# Side-chain swaps in a minibinder against a DUF995 protein

A phenylalanine in a helical stretch stands out in a site otherwise built largely from loops, among aromatic, proline and charged residues. The site belongs to a DUF995 domain-containing protein from Enterobacterales, the target of a 77-residue helical minibinder. All structures and effects here are computed predictions, and none has been checked by experiment.

Target sequence, possibly one domain of the protein: MLSLKFFRFLIISVVLSSTQLMASTEKPVKGRFVITQKGETLNDGSRESITWLFNIDGNGGGALKNSSWHAFFTCDGVYKITQDSGQLEFMWDRNANPKKVCYTPSPQFIMKKENGHWLIKSKLFPWGDGGWEQIEKITEN

Starting binder: SDEEVEEQFYQHRRAIARYLRRRFRDEPERLAYALEANRLIRTVEDIKRFFTAVATDDVEALRQLAAELRAKEEAAQ

Predicted complex (target, then binder):
Amino acid sequence: MLSLKFFRFLIISVVLSSTQLMASTEKPVKGRFVITQKGETLNDGSRESITWLFNIDGNGGGALKNSSWHAFFTCDGVYKITQDSGQLEFMWDRNANPKKVCYTPSPQFIMKKENGHWLIKSKLFPWGDGGWEQIEKITEN
Amino acid sequence: SDEEVEEQFYQHRRAIARYLRRRFRDEPERLAYALEANRLIRTVEDIKRFFTAVATDDVEALRQLAAELRAKEEAAQ
Repeated sequence: MLSLKFFRFLIISVVLSSTQLMASTEKPVKGRFVITQKGETLNDGSRESITWLFNIDGNGGGALKNSSWHAFFTCDGVYKITQDSGQLEFMWDRNANPKKVCYTPSPQFIMKKENGHWLIKSKLFPWGDGGWEQIEKITEN
Repeated sequence: SDEEVEEQFYQHRRAIARYLRRRFRDEPERLAYALEANRLIRTVEDIKRFFTAVATDDVEALRQLAAELRAKEEAAQ
């Protein structure tokens, strides 16, 4: 009698939790996204374009690779991504980056889709005044 | 290496200054501290402090960093 009532309680709780999880889930964003920022003139007179490649796996994870900068402050590495109402927040995953430290607090990047365009913003150098910039999804057929 | 990071920072110093002027255009006190720090930074340790303070909008950290860098420059002369 006691174990049967307890068993029913656990089943109801599991079903409610599962139903809530399925009802709240939106379609995961997945793919590769690229933005190239026009280079500034450097102290030696050269110019470099800065290309940022974001890989979003659709399972709450992603990675950043910067093609032209190899400084620690670019925060290249692995992220946990939370998604709500089409807005993604990139949260530095310390455990997945054991040899790297990102000194910028999370979220380091925020992405959204608006009016048919993907937009991204960040407070990291060299990202502008923290406003939205357009980022392109790479079409892979 | 630390030397590569320091060289990268030096080469981007003007670009960083333009970024700071865009980001902090409405915050003249913070901008002044950030620009002074950018001019005086030499080491990877201070580069880390600088970008942390900029990213967290911590004006007091920028003020303290600029003051420390100024003192280091004066002591080296």

Each mutant is built on and compared with the working design, the best binder so far. Swaps are always in the binder, and target residues are identified as such.

## Q11N and I16V

Q: What follows from shortening two side chains in helix 1?

A: Predicted binding is about the same, so the working design stays. Q11 has no steady partner, while N11 grazes target H70. V16 keeps isoleucine's contact with target F125, suggesting that a smaller branched side chain suffices there.

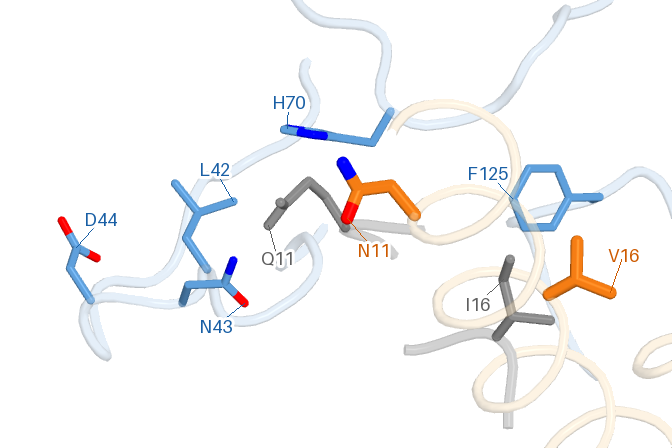
Q11N and I16V near target H70 and F125, with old side chains gray, new ones orange and target residues blue. Dashes in these pictures mark polar contacts in a single prediction; a bond that most other predictions lack is treated as absent in the text.

## H12M and I47V

Q: How does methionine in helix 1 fare alongside valine in helix 3?

A: Predicted affinity holds level, and neither swap is kept. H12 touches and hydrogen-bonds to target W69, whereas M12 lies against target F73 and F125, perhaps a compensating trade. V47 only brushes target F72, against which I47 rests.

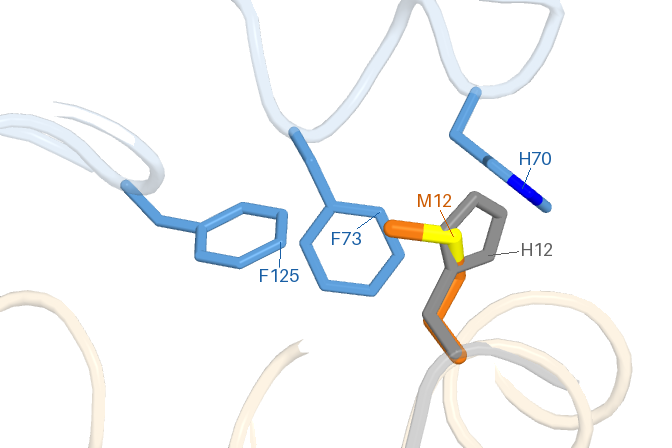
H12M near target H70, F73 and F125, with the old binder overlaid on the new pose.

## R23D and K48D

Q: What happens when two positive residues become aspartates?

A: Predicted binding is weaker. R23 hydrogen-bonds to the backbone of target K123 and touches target D129, while K48 leans on target Y103. The mutant cannot be placed reliably, so repulsion between D23 and target D129 is only a possibility.

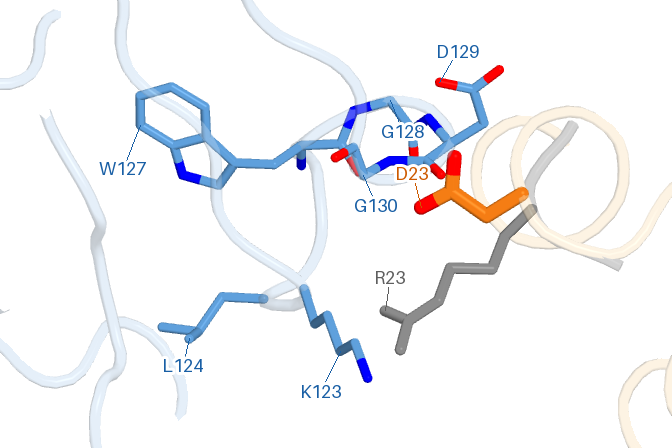
R23D overlaid on the earlier pose, near target K123 and D129.

## F9Y and Y19L

Q: What if helix 1 gains one tyrosine and loses another?

A: The pair is predicted to strengthen binding and enters the working design. Y9 meets target F72, where F9 has no steady contact. L19 keeps target F125 and P126 but gives up tyrosine's other contacts, including a hydrogen bond to the target K123 backbone. The binder shifts, moving I16 from target F125 to target W69 and F72. Neither swap can be credited alone.

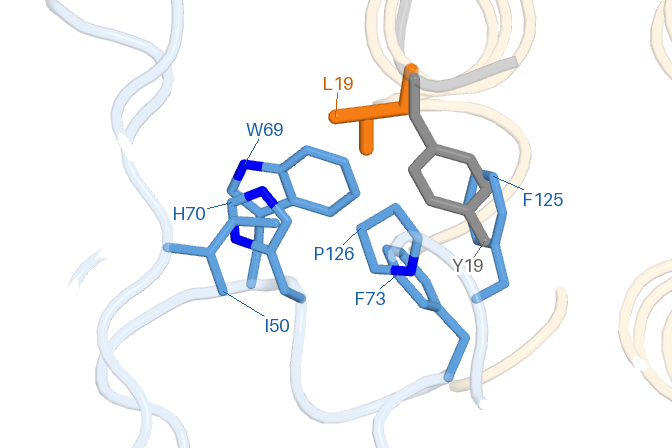
Y19L near target F125 and P126, with the old binder overlaid on the new pose.

## H12A and T52A

Q: How do alanines in helices 1 and 3 affect the interface?

A: Predicted affinity falls. A12 loses histidine's contact with target W69, and A52 lacks the hydroxyl that bonds T52 to the backbone of target Y103. Either loss could contribute.

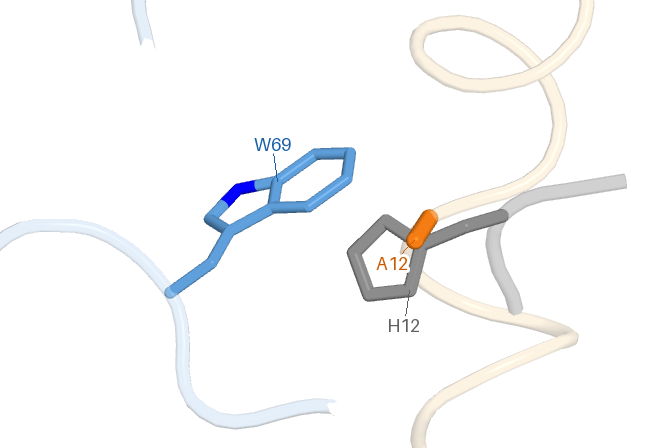
H12A beside target W69.

## Q8R and K48T

Q: What comes of adding a positive charge to helix 1 and removing one from helix 3?

A: The predicted effect is negative. Q8 lies against target F72, which R8 hardly contacts. T48 still meets target Y103, so looser packing around target F72, which binder I16 also leaves, may be responsible.

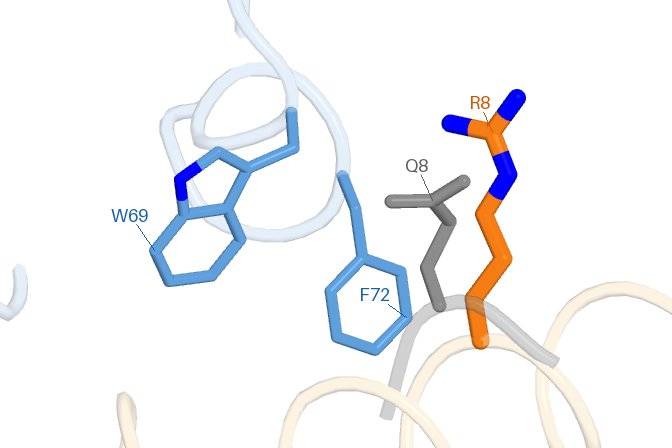
Q8R near target W69 and F72.

## Q8Y and R23F

Q: Do aromatic rings suit these two polar positions in helix 1?

A: Predicted binding is far weaker, with no dependable placement of the mutant. Q8 contacts target F72, and R23 now touches target F125 and G128 and hydrogen-bonds to the target W127 backbone. A phenylalanine side chain cannot make that bond, which may be part of the cost.

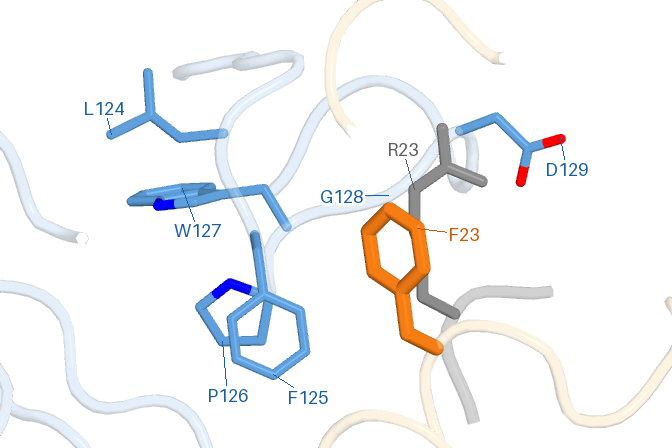
R23F beside the target loop from L124 to D129.

## R23L and T52S

Q: What about leucine at position 23, paired with serine at 52?

A: These swaps are predicted to weaken binding. L23 retains contact with target F125 and G128 but loses the bond to target W127. S52 keeps a hydroxyl yet only skims target Y103. The missing hydrogen bonds to the target backbone are a plausible cause.

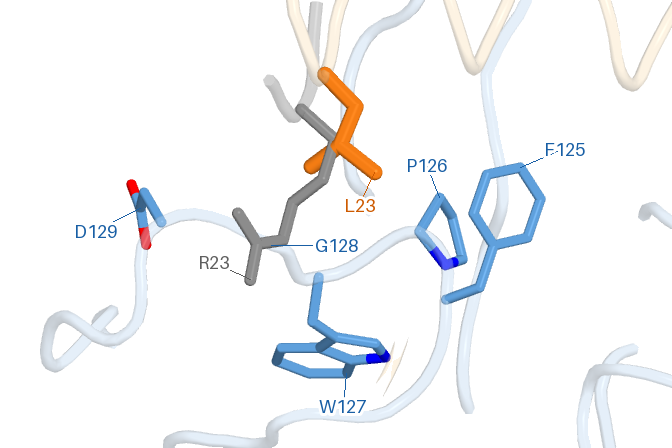
R23L near target F125, W127 and G128.

## Y9L and I16M

Q: How does helix 1 respond to different hydrophobic shapes?

A: Predicted affinity falls sharply. Y9 and I16 both meet target F72, and I16 also meets target W69. The swaps may spoil the fit around those rings, but the mutant's position is too uncertain to tell.

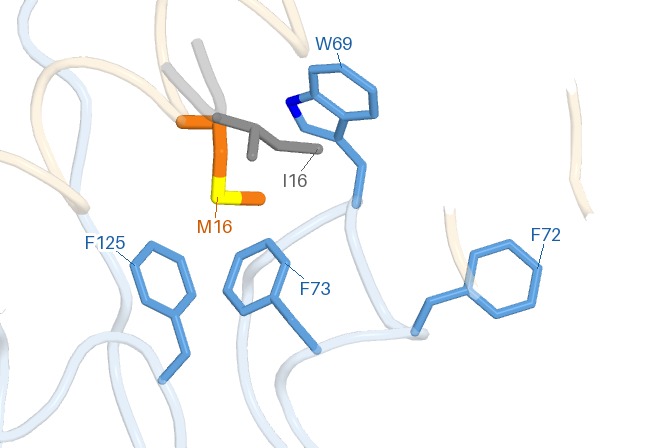
I16M among target W69, F72, F73 and F125.

## V5L and H12Y

Q: What do larger side chains do early in helix 1?

A: They are predicted to weaken binding. V5 lightly touches target F72, and H12 sits against target W69. Crowding is conceivable, though there is no trustworthy structure of the mutant complex to show it.

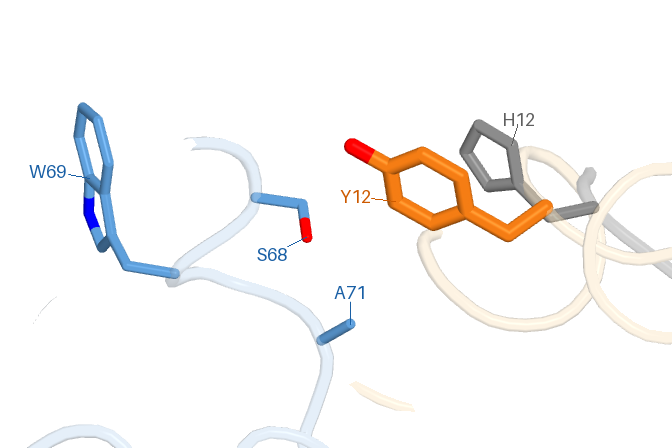
H12Y near target S68, W69 and A71.

## H12V and R22T

Q: What follows when helix 1 takes two short, branched residues?

A: The predicted effect is strongly negative, and the mutant's placement is unresolved. H12 contacts target W69, and R22 hydrogen-bonds to the target K38 backbone. The replacements may not reach these partners, and beta-branched residues also tend to disfavor helices.

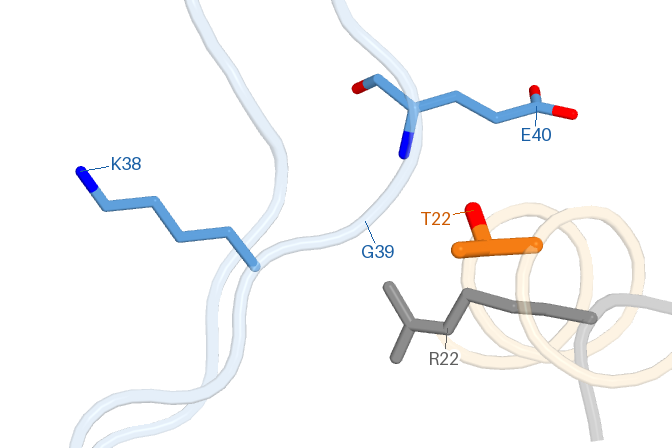
R22T near target K38, G39 and E40.

## R18E and D57S

Q: What results from reversing a charge in helix 1 and removing one in a loop?

A: Predicted binding is weaker. R18 forms a salt bridge with target E48, as D57 does with target K123. E18 instead touches target L42, and S57 has no steady partner. A new bridge from binder R22 to target E133 apparently fails to compensate.

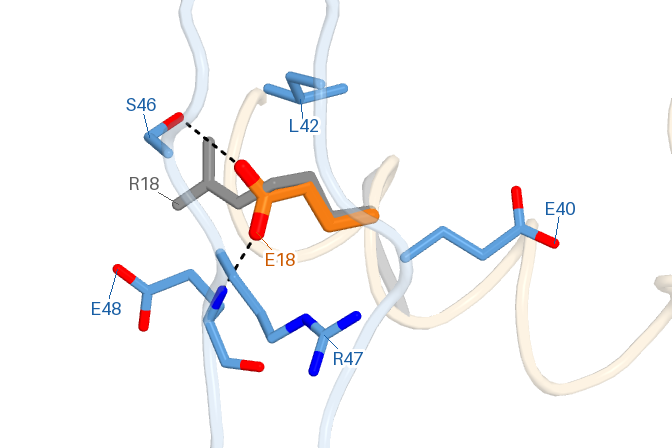
R18E near target E40, L42 and E48, with the old binder overlaid on the new pose.

## L19W and T56D

Q: How does tryptophan in helix 1 fare with aspartate in helix 3?

A: Predicted affinity rises greatly, and this mutant becomes the working design. W19 keeps leucine's contacts with target F125 and P126, adds target L124, and hydrogen-bonds to the target W127 backbone. D56 grazes target P105, where T56 has no steady contact. The binder shifts, bringing V5 against target F72 and Y103. Tryptophan's broad ring and NH donor plausibly suit this loop, although neither swap is tested alone.

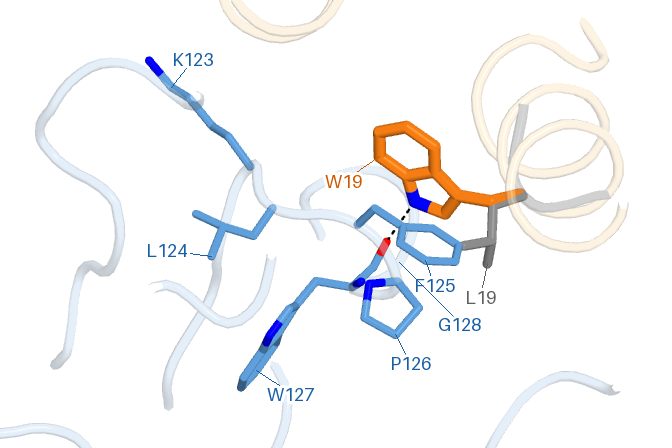
L19W beside target K123 through G128, with the old binder overlaid on the new pose.

## F51V and T52L

Q: What if one helix 3 residue shrinks while its neighbor grows?

A: Predicted binding is much weaker. F51 spans target F72 and Y103, whereas V51 meets target Y103 and T104. L52 touches target P105, as T52 now does. Losing the ring may loosen the region around target F72, whose backbone also loses a hydrogen bond with binder Q8.

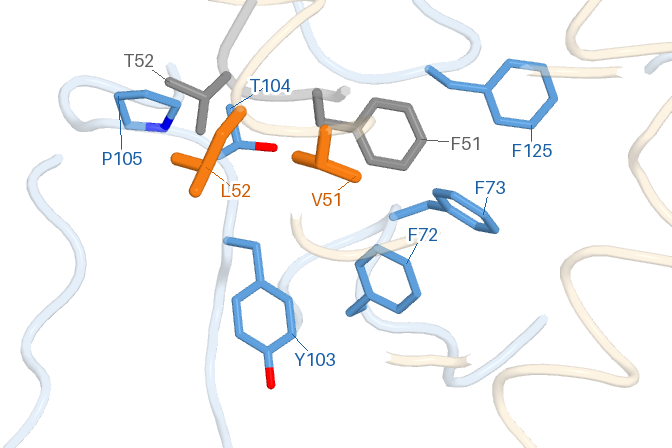
F51V and T52L near target F72, Y103, T104 and P105.

## F51Y and A55Q

Q: How do added polar groups affect helix 3?

A: Predicted affinity drops steeply. F51 sits against target F72 and Y103, and A55 against target P105 and K123. There may be little room for extra polar atoms, but the mutant's uncertain placement leaves this unconfirmed.

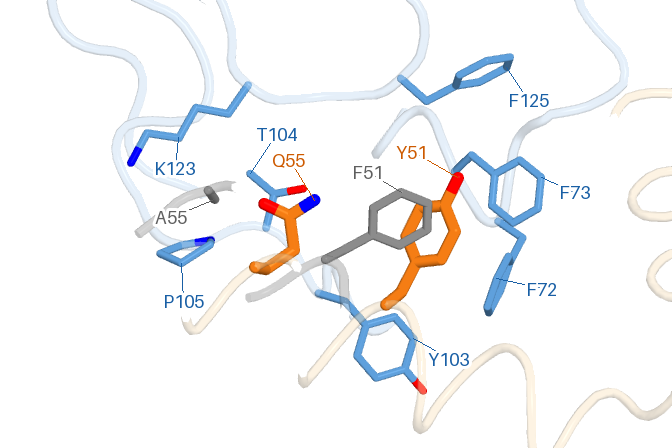
F51Y and A55Q near target F72, Y103, P105 and K123.

## I16M and I47Y

Q: What happens when two interface isoleucines are replaced?

A: The pair is predicted to weaken binding greatly. M16 keeps the contact with target F125, but Y47 loses isoleucine's hold on target F72 and Y103, and binder V5 loses both too. Tyrosine may be too bulky at 47, where the smaller valine is tolerated in an earlier mutant.

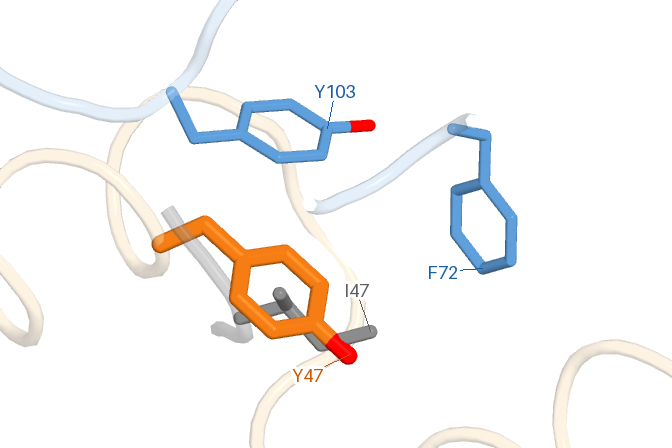
I47Y near target F72 and Y103.

## What the target favors

The best design overall carries F9Y, Y19W (by way of leucine) and T56D. Its modelled interface is confident, and its predicted binding is far stronger than that of the starting binder.

Final binder: SDEEVEEQYYQHRRAIARWLRRRFRDEPERLAYALEANRLIRTVEDIKRFFTAVADDDVEALRQLAAELRAKEEAAQ

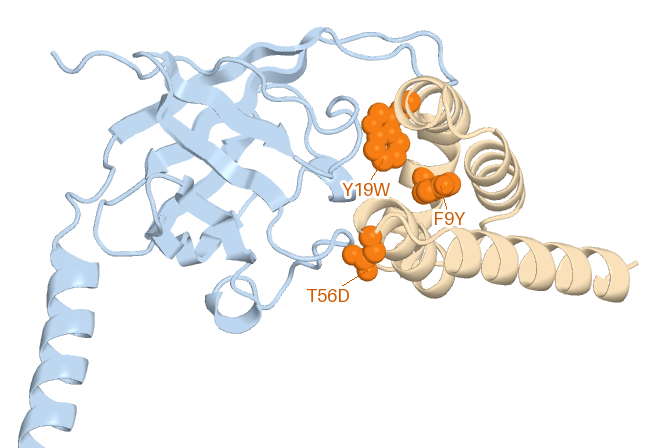
The final complex, with the target pale blue, the binder pale orange and side chains that differ from the start as orange spheres.

The predictions favor a binder that covers two aromatic patches. Around target F72 and Y103, they favor compact aliphatic residues at 5 and 47, tyrosine at 9, phenylalanine at 51, and a glutamine at 8 that bonds to the target backbone. At the target loop from L124 to W127, they favor tryptophan at 19, supported by A15 and a branched hydrophobic residue at 16.

Between the patches, binder H12 meets target W69 and F73, and methionine appears tolerable in its place. At the edges, binder R18 and R22 pair with target E40, while the small T52 and A55 fit against target P105.

The predictions disfavor bulky replacements at 47 and 55, shrinking or hydroxylating F51, reversing the tested positive charges, and most removals of hydrogen bonds to the target backbone. Because every mutant carries two swaps, each preference at a single position remains an inference.